# Designing a minibinder against an Arm DNA-binding domain

The target is an Arm DNA-binding domain-containing protein from Sphingomonadaceae, and the sequence used may be just one domain of it. The site consists mainly of β-strands and neighboring loops, mixing positively charged and hydrophobic side chains.

Target sequence: MVLTDTAIRNAKPADKPYKVTDSQGLYLLVNPRGSKLWRIKYRIDGVERKLSLGAYPEITLAEARAARDVKRRSKGTPDRRRRGTPFSDNMMLVC

Starting binder, 90 residues: SKEYEEISQLMMDVLDERRADPKKYLKSDSMYDAVDKAQVILARYGMDLDALMKDKKFLRDFKNLVKLISKGDYTKKEKKLLKMLDEVLQ

Computed backbone of the complex, before any changes:
């Protein structure tokens, strides 16, 4: 039911993306190339939506849970607690 | 803003949908890599939608990625996203 740090570390990439669920809408998206992305699934007026919280391990399980709890009390607030690594401009689009 | 939230939602949705059926949509390693990098960059902005919308290079690259992976056969969400991105980039 709930995630552990061990389960996250041991989550291996598969041929398709898959989700590892914590609780209260928090899940980790595990992509085939190995990225692990925190998201919240929630509903507004019956419509399911999702919100990105950051990437593991830059955002820890505890930080993801804290961000989920903040979102549940209010609308999404920009995350300013970890302003270390700048967003990469290395996205290379090749075909 | 509601517009920024809609754009962010569509950006996540279009990549999620293309990645969910790679045999149909993502047929090369370079397209897989580009989609993965785009998802990582989008995730790192997190809830900072103002910063995301200021990153005009990323928004343009994202638009080009959608065009490449769709090969001109856009889904409804992709059409809406491209229109909204054009407005932000203009």
């Amino acid at each position: 039911m709930v995630l552990t740090d061990t389960a996250i570390r041991n989550a291996k990439p598969a041929d398709k993306p898959y989700k590892v669920t914590d609780s209260q809408g928090l899940y980790l998206l595990v992509n085939p190339r190995g990225s692990k992305l925190w998201r919240i699934k929630y509903r507004i007026d019956g419509v399911e939506r999702k919100l990105s919280l950051g990437a593991y391990p830059e955002i820890t399980l505890a930080e993801a849970r804290a961000a989920r709890d903040v979102k549940r009390r209010s609308k999404g607030t920009p995350d300013r607690r970890r302003r270390g690594t700048p967003f990469s401009d290395n996205m290379m689009l090749v075909c | 803003s509601k517009e920024y939230e809609e754009i962010s939602q569509l950006m996540m949705d279009v990549l999620d949908e293309r990645r969910a059926d790679p045999k149909k949509y993502l047929k090369s390693d370079s397209m897989y890599d580009a989609v993965d990098k785009a998802q990582v960059i989008l995730a790192r902005y997190g809830m900072d939608l103002d910063a995301l919308m200021k990153d005009k290079k990323f928004l343009r690259d994202f638009k080009n990625l959608v065009k490449l992976i769709s090969k001109g056969d856009y889904t409804k969400k992709e059409k809406k996203l491209l229109k909204m991105l054009d407005e932000v980039l203009q």

All structures and binding outcomes here come from computation, not from experiment. Every mutation is in the binder, and each trial is built on and compared with the best design so far, called the reference.

## Trial 1: p.Arg19Tyr + p.Ala20Ser

In the binder's first helix, Arg19 rests against target Pro17 and hydrogen-bonds to target Asn31, while Ala20 grazes target Lys16. Predicted affinity increases, and this variant becomes the reference.

The pose shifts, with Tyr19 lying against target Pro17, Asn31 and Pro32 and hydrogen-bonding to the Arg33 backbone. Ser20 makes only light contact. An aromatic ring plausibly suits these prolines, though neither mutation is tested alone.

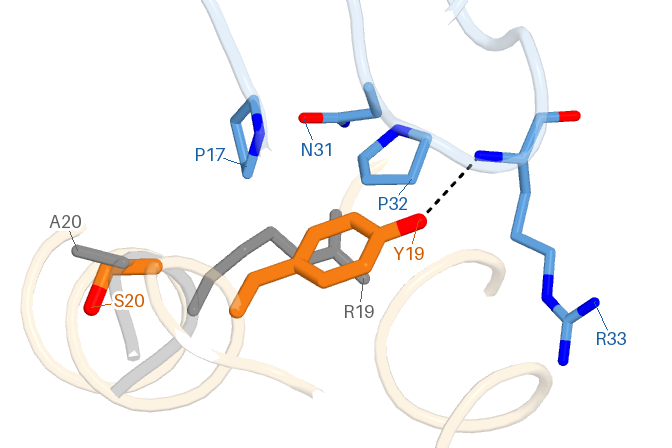
Binder p.Arg19Tyr + p.Ala20Ser near target Pro17, Asn31, Pro32 and Arg33, with old side chains gray, new ones orange and target residues blue. The close-ups each come from a single predicted structure, whose polar contacts are dashed; the discussion ignores those that don't recur across predictions.

## Trial 2: p.Ala43Leu

Ala43, in the binder's third helix, nestles against target Leu37 and Gly54, with a backbone-to-backbone hydrogen bond to the glycine. The mutation is expected to reduce affinity sharply.

Leu43 reaches target Ser52 and Ala55 as well, but the pose moves, the backbone bond disappears, and binder Arg44 loses its salt bridge to target Glu58. The extra bulk probably prevents a close approach.

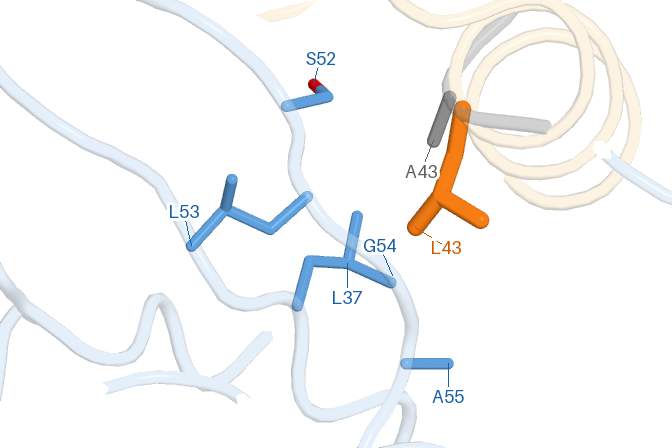
Binder p.Ala43Leu with target Leu37 and Ser52 through Ala55.

## Trial 3: p.Lys2Glu + p.Tyr19Leu

Binder Lys2 has no stable partner, whereas Tyr19 covers target Pro17, Asn31 and Pro32 and bonds to the Arg33 backbone. The pair is predicted to be tolerated, without a gain, so the reference stays.

Glu2 is also unengaged, and Leu19 only brushes target Pro17 in a shifted pose. The contacts do not explain why this costs so little, but they caution against calling the tyrosine essential.

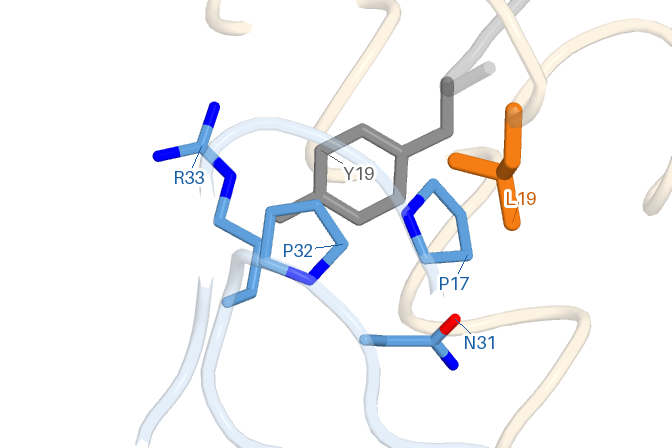
Binder p.Tyr19Leu with target Pro17, Asn31, Pro32 and Arg33.

## Trial 4: p.Met12Phe + p.Asp33Asn

Binder Met12 lies on target Lys50 and Leu51, and binder Asp33 forms a salt bridge with target Arg33. This combination is disfavored by the calculation.

As the pose shifts, Phe12 trades target Leu51 for Ser52, and Asn33 offers target Arg33 only a neutral hydrogen bond. The rigid ring, the missing charge or both could be responsible.

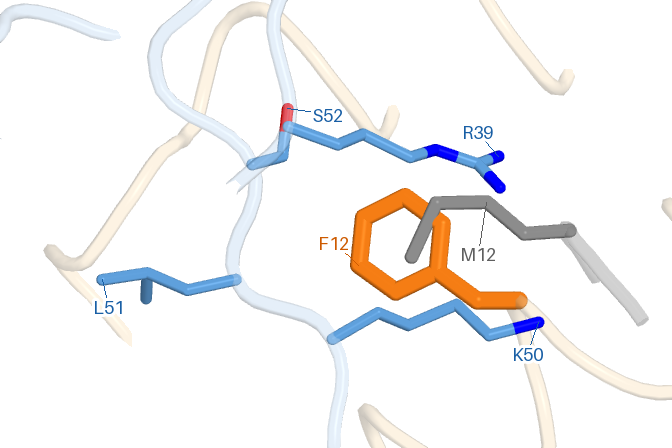
Binder p.Met12Phe with target Arg39, Lys50, Leu51 and Ser52.

## Trial 5: p.Asp16Ser + p.Asp29Lys

Binder Asp16 pairs with target Arg39 and Lys50, and binder Asp29 with target Arg33. Predicted affinity decreases steeply.

Ser16 hardly reaches target Arg39, Lys29 puts a positive charge beside target Arg33, and the binder shifts. Lost attraction and added repulsion probably both contribute.

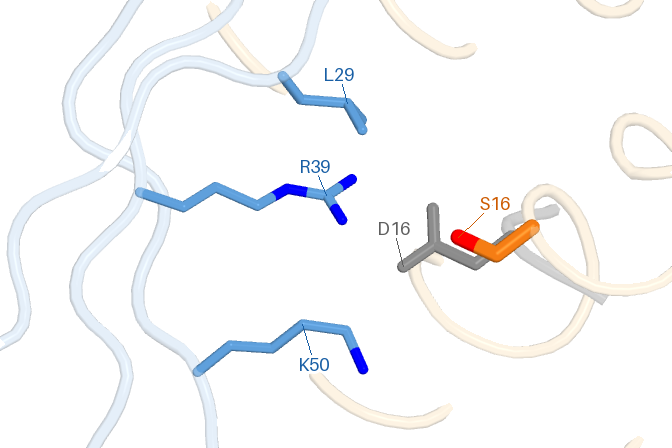
Binder p.Asp16Ser with target Leu29, Arg39 and Lys50.

## Trial 6: p.Ala43Asn

Binder Ala43 sits against target Leu37 and Gly54, backbone bonded to backbone. The substitution is expected to hurt.

Asn43 hydrogen-bonds to target Ser52 and the Gly54 backbone, yet binder Arg44 loses target Glu58 and binder Met12 loses target Leu51. Polar bonds may soften the penalty relative to leucine, but the side chain still seems too large.

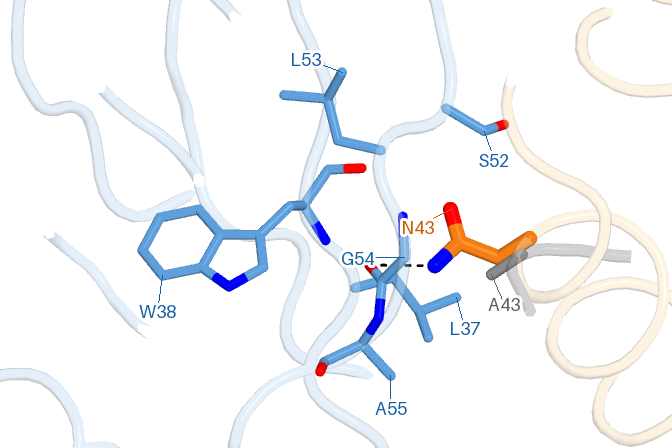
Binder p.Ala43Asn with target Leu37, Trp38 and Ser52 through Ala55.

## Trial 7: p.Glu5Val + p.Asp36Phe

Binder Glu5 makes no lasting contact, while Asp36 leans on target Arg33 and hydrogen-bonds to target Ser35. The pair is predicted to be severely damaging.

In the shifted pose, Val5 skims target Arg49, and Phe36 touches target Ser35 without the hydrogen bond. A bulky ring at this polar spot is the likelier cause, though it is not isolated.

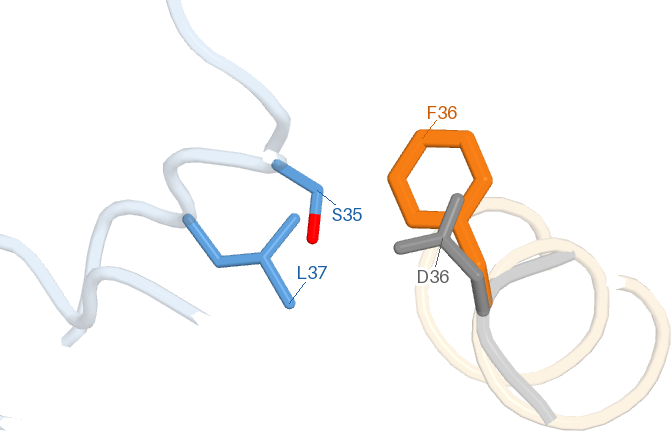
Binder p.Asp36Phe with target Ser35 and Leu37.

## Trial 8: p.Gln9Asp + p.Leu49Lys

Binder Gln9 contacts target Arg49 and hydrogen-bonds to the target's Lys50 backbone. Binder Leu49, in the fourth helix, has no steady partner. These mutations are expected to enhance affinity, and both enter the reference.

Asp9 keeps the glutamine's contacts and adds a salt bridge to target Lys50, while binder Lys49 just reaches target Leu51. An acid is a reasonable match for this basic strand, but either mutation could supply the gain.

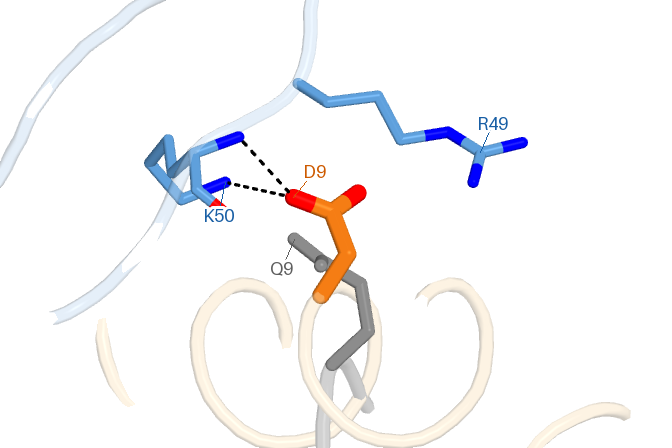
Binder p.Gln9Asp with target Arg49 and Lys50.

## Trial 9: p.Tyr32Asp + p.Ala43Leu

Binder Tyr32 rests on target Arg33, and Ala43 fits against target Leu37 and Gly54. The variant is strongly disfavored by the calculation.

No reliable pose emerges. Leucine at 43 was already very costly alone, so this says little about aspartate at 32.

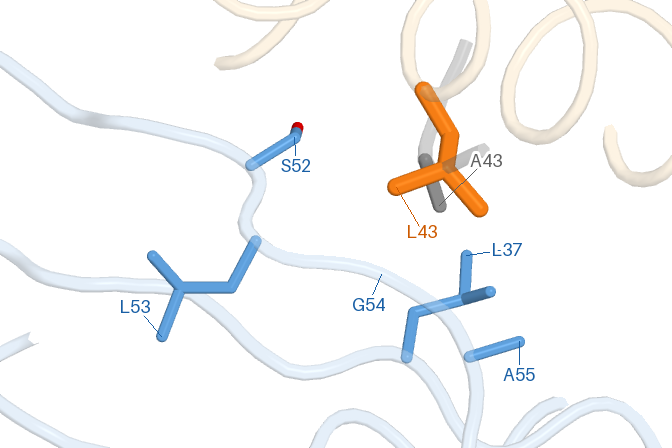
Binder p.Ala43Leu with target Leu37 and Ser52 through Ala55.

## Trial 10: p.Tyr32Ile

Tyr32, in the binder's third helix, lies against target Arg33. Isoleucine here is predicted to be advantageous and is carried into the reference.

Ile32 keeps that contact, and binder Asp29 regains a backbone hydrogen bond to target Arg33 that the starting design had. A more compact hydrophobic side chain may let the target loop settle closer.

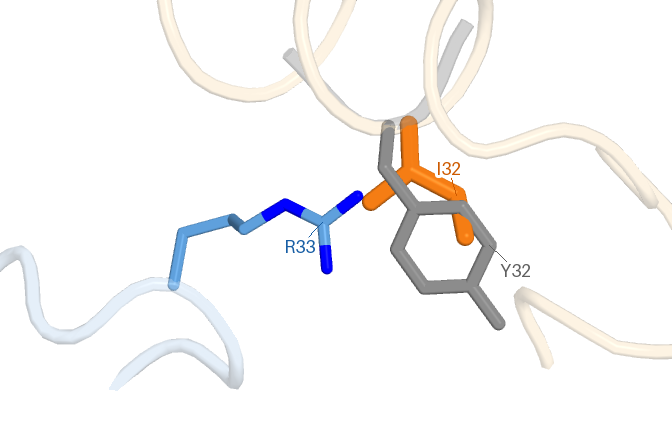
Binder p.Tyr32Ile with target Arg33.

## Trial 11: p.Leu42Asp + p.Arg44Leu

Binder Leu42 lightly touches target Ser52, and Arg44 forms a salt bridge with target Glu58. Predicted affinity decreases greatly.

The complex cannot be modelled with confidence. Leucine cannot supply the salt bridge, and aspartate at 42 might also unsettle the binder's own helix packing.

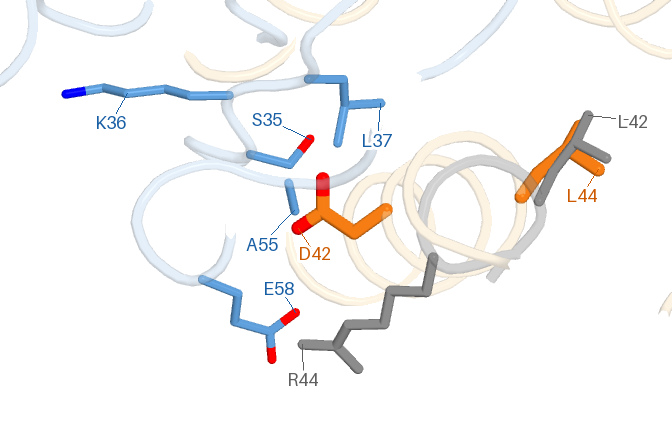
Binder p.Leu42Asp + p.Arg44Leu with target Ser35, Lys36, Leu37, Ala55 and Glu58.

## Trial 12: p.Ala43Met

Binder Ala43 still touches target Leu37 and shares a backbone hydrogen bond with target Gly54. Methionine is expected to hurt badly.

Met43 contacts target Leu37 and Ser52 but leaves Gly54, and binder Asp36 loses its bond to target Ser35. Even a flexible side chain apparently needs more room than this position offers.

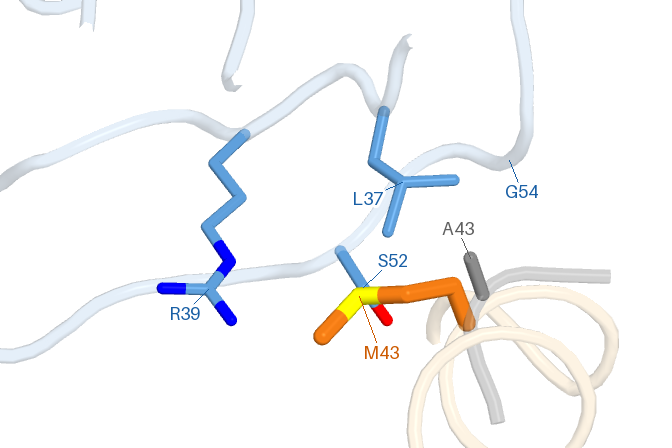
Binder p.Ala43Met with target Leu37, Arg39, Ser52 and Gly54.

## Trial 13: p.Asp36Ile

Binder Asp36 sits beside target Arg33 and hydrogen-bonds to target Ser35. This single mutation is predicted to be highly damaging.

No trustworthy pose remains. Isoleucine, like the earlier phenylalanine, has no polar side-chain group, suggesting that this spot needs a small hydrogen-bonding residue.

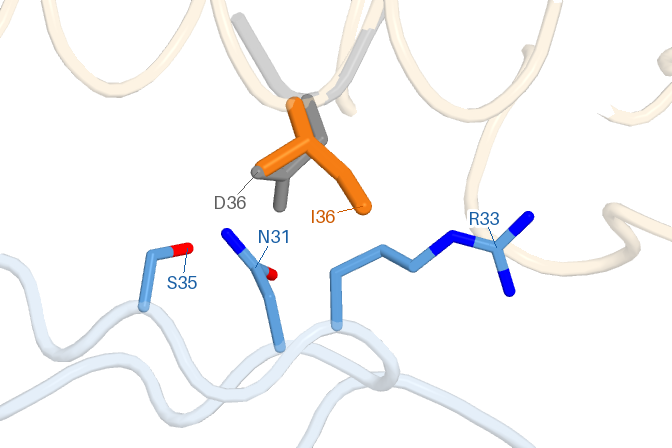
Binder p.Asp36Ile with target Asn31, Arg33 and Ser35.

## Trial 14: p.Asp13Gly + p.Asp16Asn

In the binder's first helix, Asp13 pairs with target Lys50 and Asp16 with target Arg39. The change is expected to reduce affinity substantially.

The binder's placement becomes uncertain. Removing negative charge opposite these basic residues is a likely cause, and glycine may also weaken the helix.

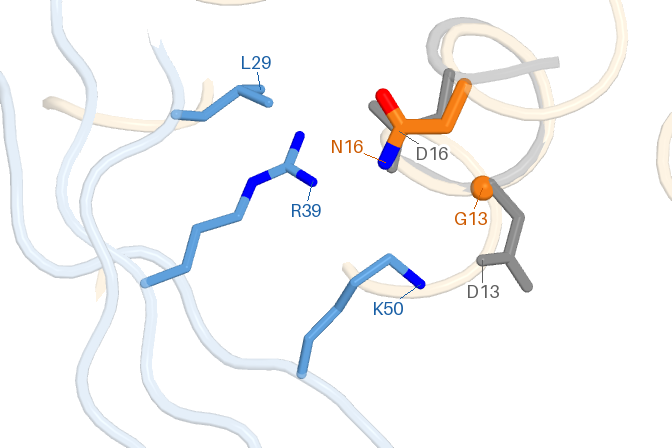
Binder p.Asp13Gly + p.Asp16Asn with target Leu29, Arg39 and Lys50.

## Trial 15: p.Lys2Tyr + p.Arg44His

Binder Lys2 now grazes target Arg49, and Arg44 pairs with target Glu58. The calculation strongly disfavors this variant.

The binder adopts a different pose, with Tyr2 unengaged and His44 scarcely reaching target Glu58. Histidine is shorter and mostly neutral, so it probably cannot stand in for arginine.

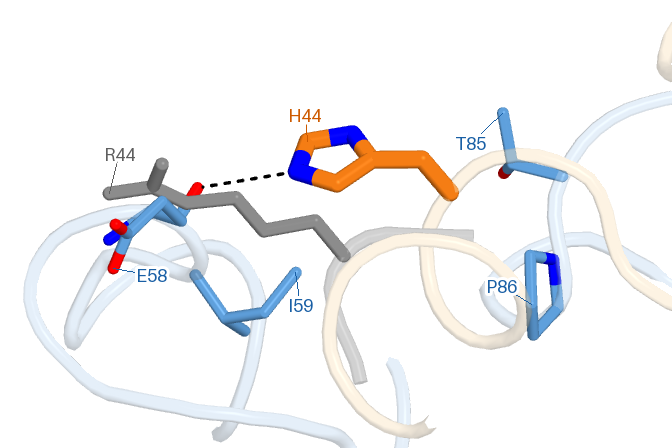
Binder p.Arg44His with target Glu58, Ile59, Thr85 and Pro86.

## Trial 16: p.Glu6Ile + p.Arg44Asp

Binder Glu6 lies against target Arg49, while Arg44 holds its salt bridge to target Glu58. A large decrease in affinity is predicted.

There is no dependable pose to inspect. Asp44 would be expected to repel target Glu58, although losing the acid near target Arg49 may matter too.

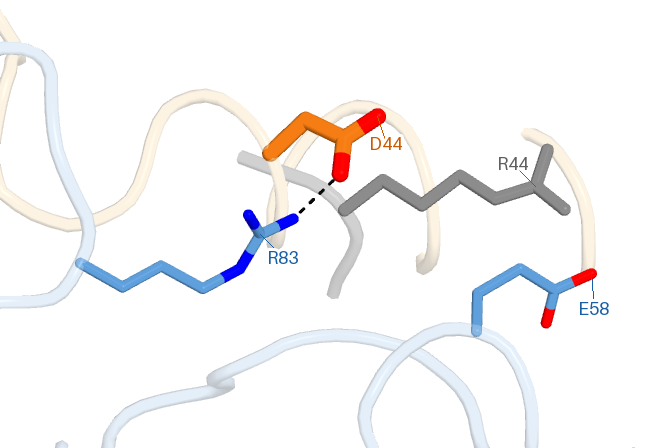
Binder p.Arg44Asp with target Glu58 and Arg83.

## Trial 17: p.Asp9Lys + p.Asp21Asn

Binder Asp9 touches target Arg49 and engages both the backbone and the charge of target Lys50. Asp21, in a binder loop, brushes target Lys16. Predicted affinity is essentially unchanged, and the reference is kept.

Lys9 retains only target Arg49, and Asn21 remains peripheral. Binder Asp16 picks up a salt bridge to target Lys50, which may compensate, so an acid at 9 appears optional.

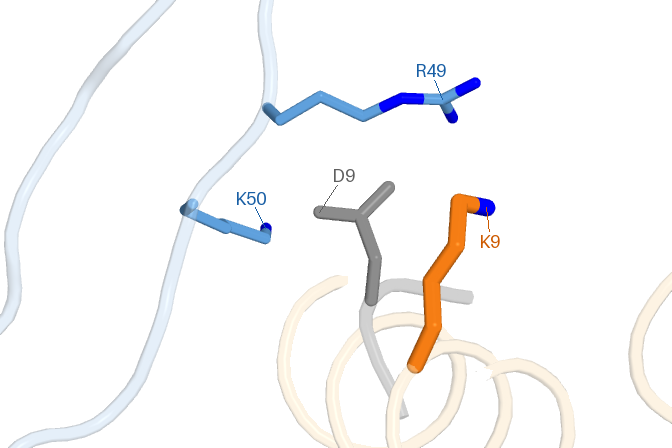
Binder p.Asp9Lys with target Arg49 and Lys50.

## The resulting design

The best design comes from trial 10 and carries p.Gln9Asp + p.Arg19Tyr + p.Ala20Ser + p.Tyr32Ile + p.Leu49Lys. Its predicted affinity is far higher than the starting binder's, and its interface is modelled confidently.

Final sequence: SKEYEEISDLMMDVLDERYSDPKKYLKSDSMIDAVDKAQVILARYGMDKDALMKDKKFLRDFKNLVKLISKGDYTKKEKKLLKMLDEVLQ

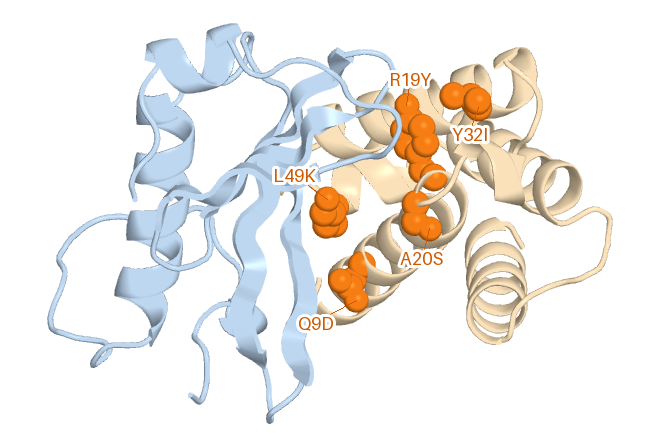
The whole final complex, with the target pale blue, the binder pale orange and side chains that differ from the start as orange spheres.

## What this target wants from a binder

The predictions favor acids facing the target's basic residues: binder Asp13 and Asp16 at target Lys50 and Arg39, and binder Asp29 and Asp33 at target Arg33. Binder Arg44 supplies the opposite pairing with target Glu58. Every variant removing one of these charges is disfavored, although each also carries another mutation.

The clearest evidence comes from single mutations. The calculations prefer alanine at binder position 43, close against target Leu37 and Gly54, aspartate at 36 for bonding to target Ser35, and isoleucine over tyrosine at 32, beside target Arg33. Binder Met12 and Met47 add hydrophobic contact around target Leu51, while positions 9 and 19 appear more forgiving.

The changes to avoid, by these predictions, are extra bulk at 43, hydrophobic residues at 36, and neutralizing or reversing the main charge pairs.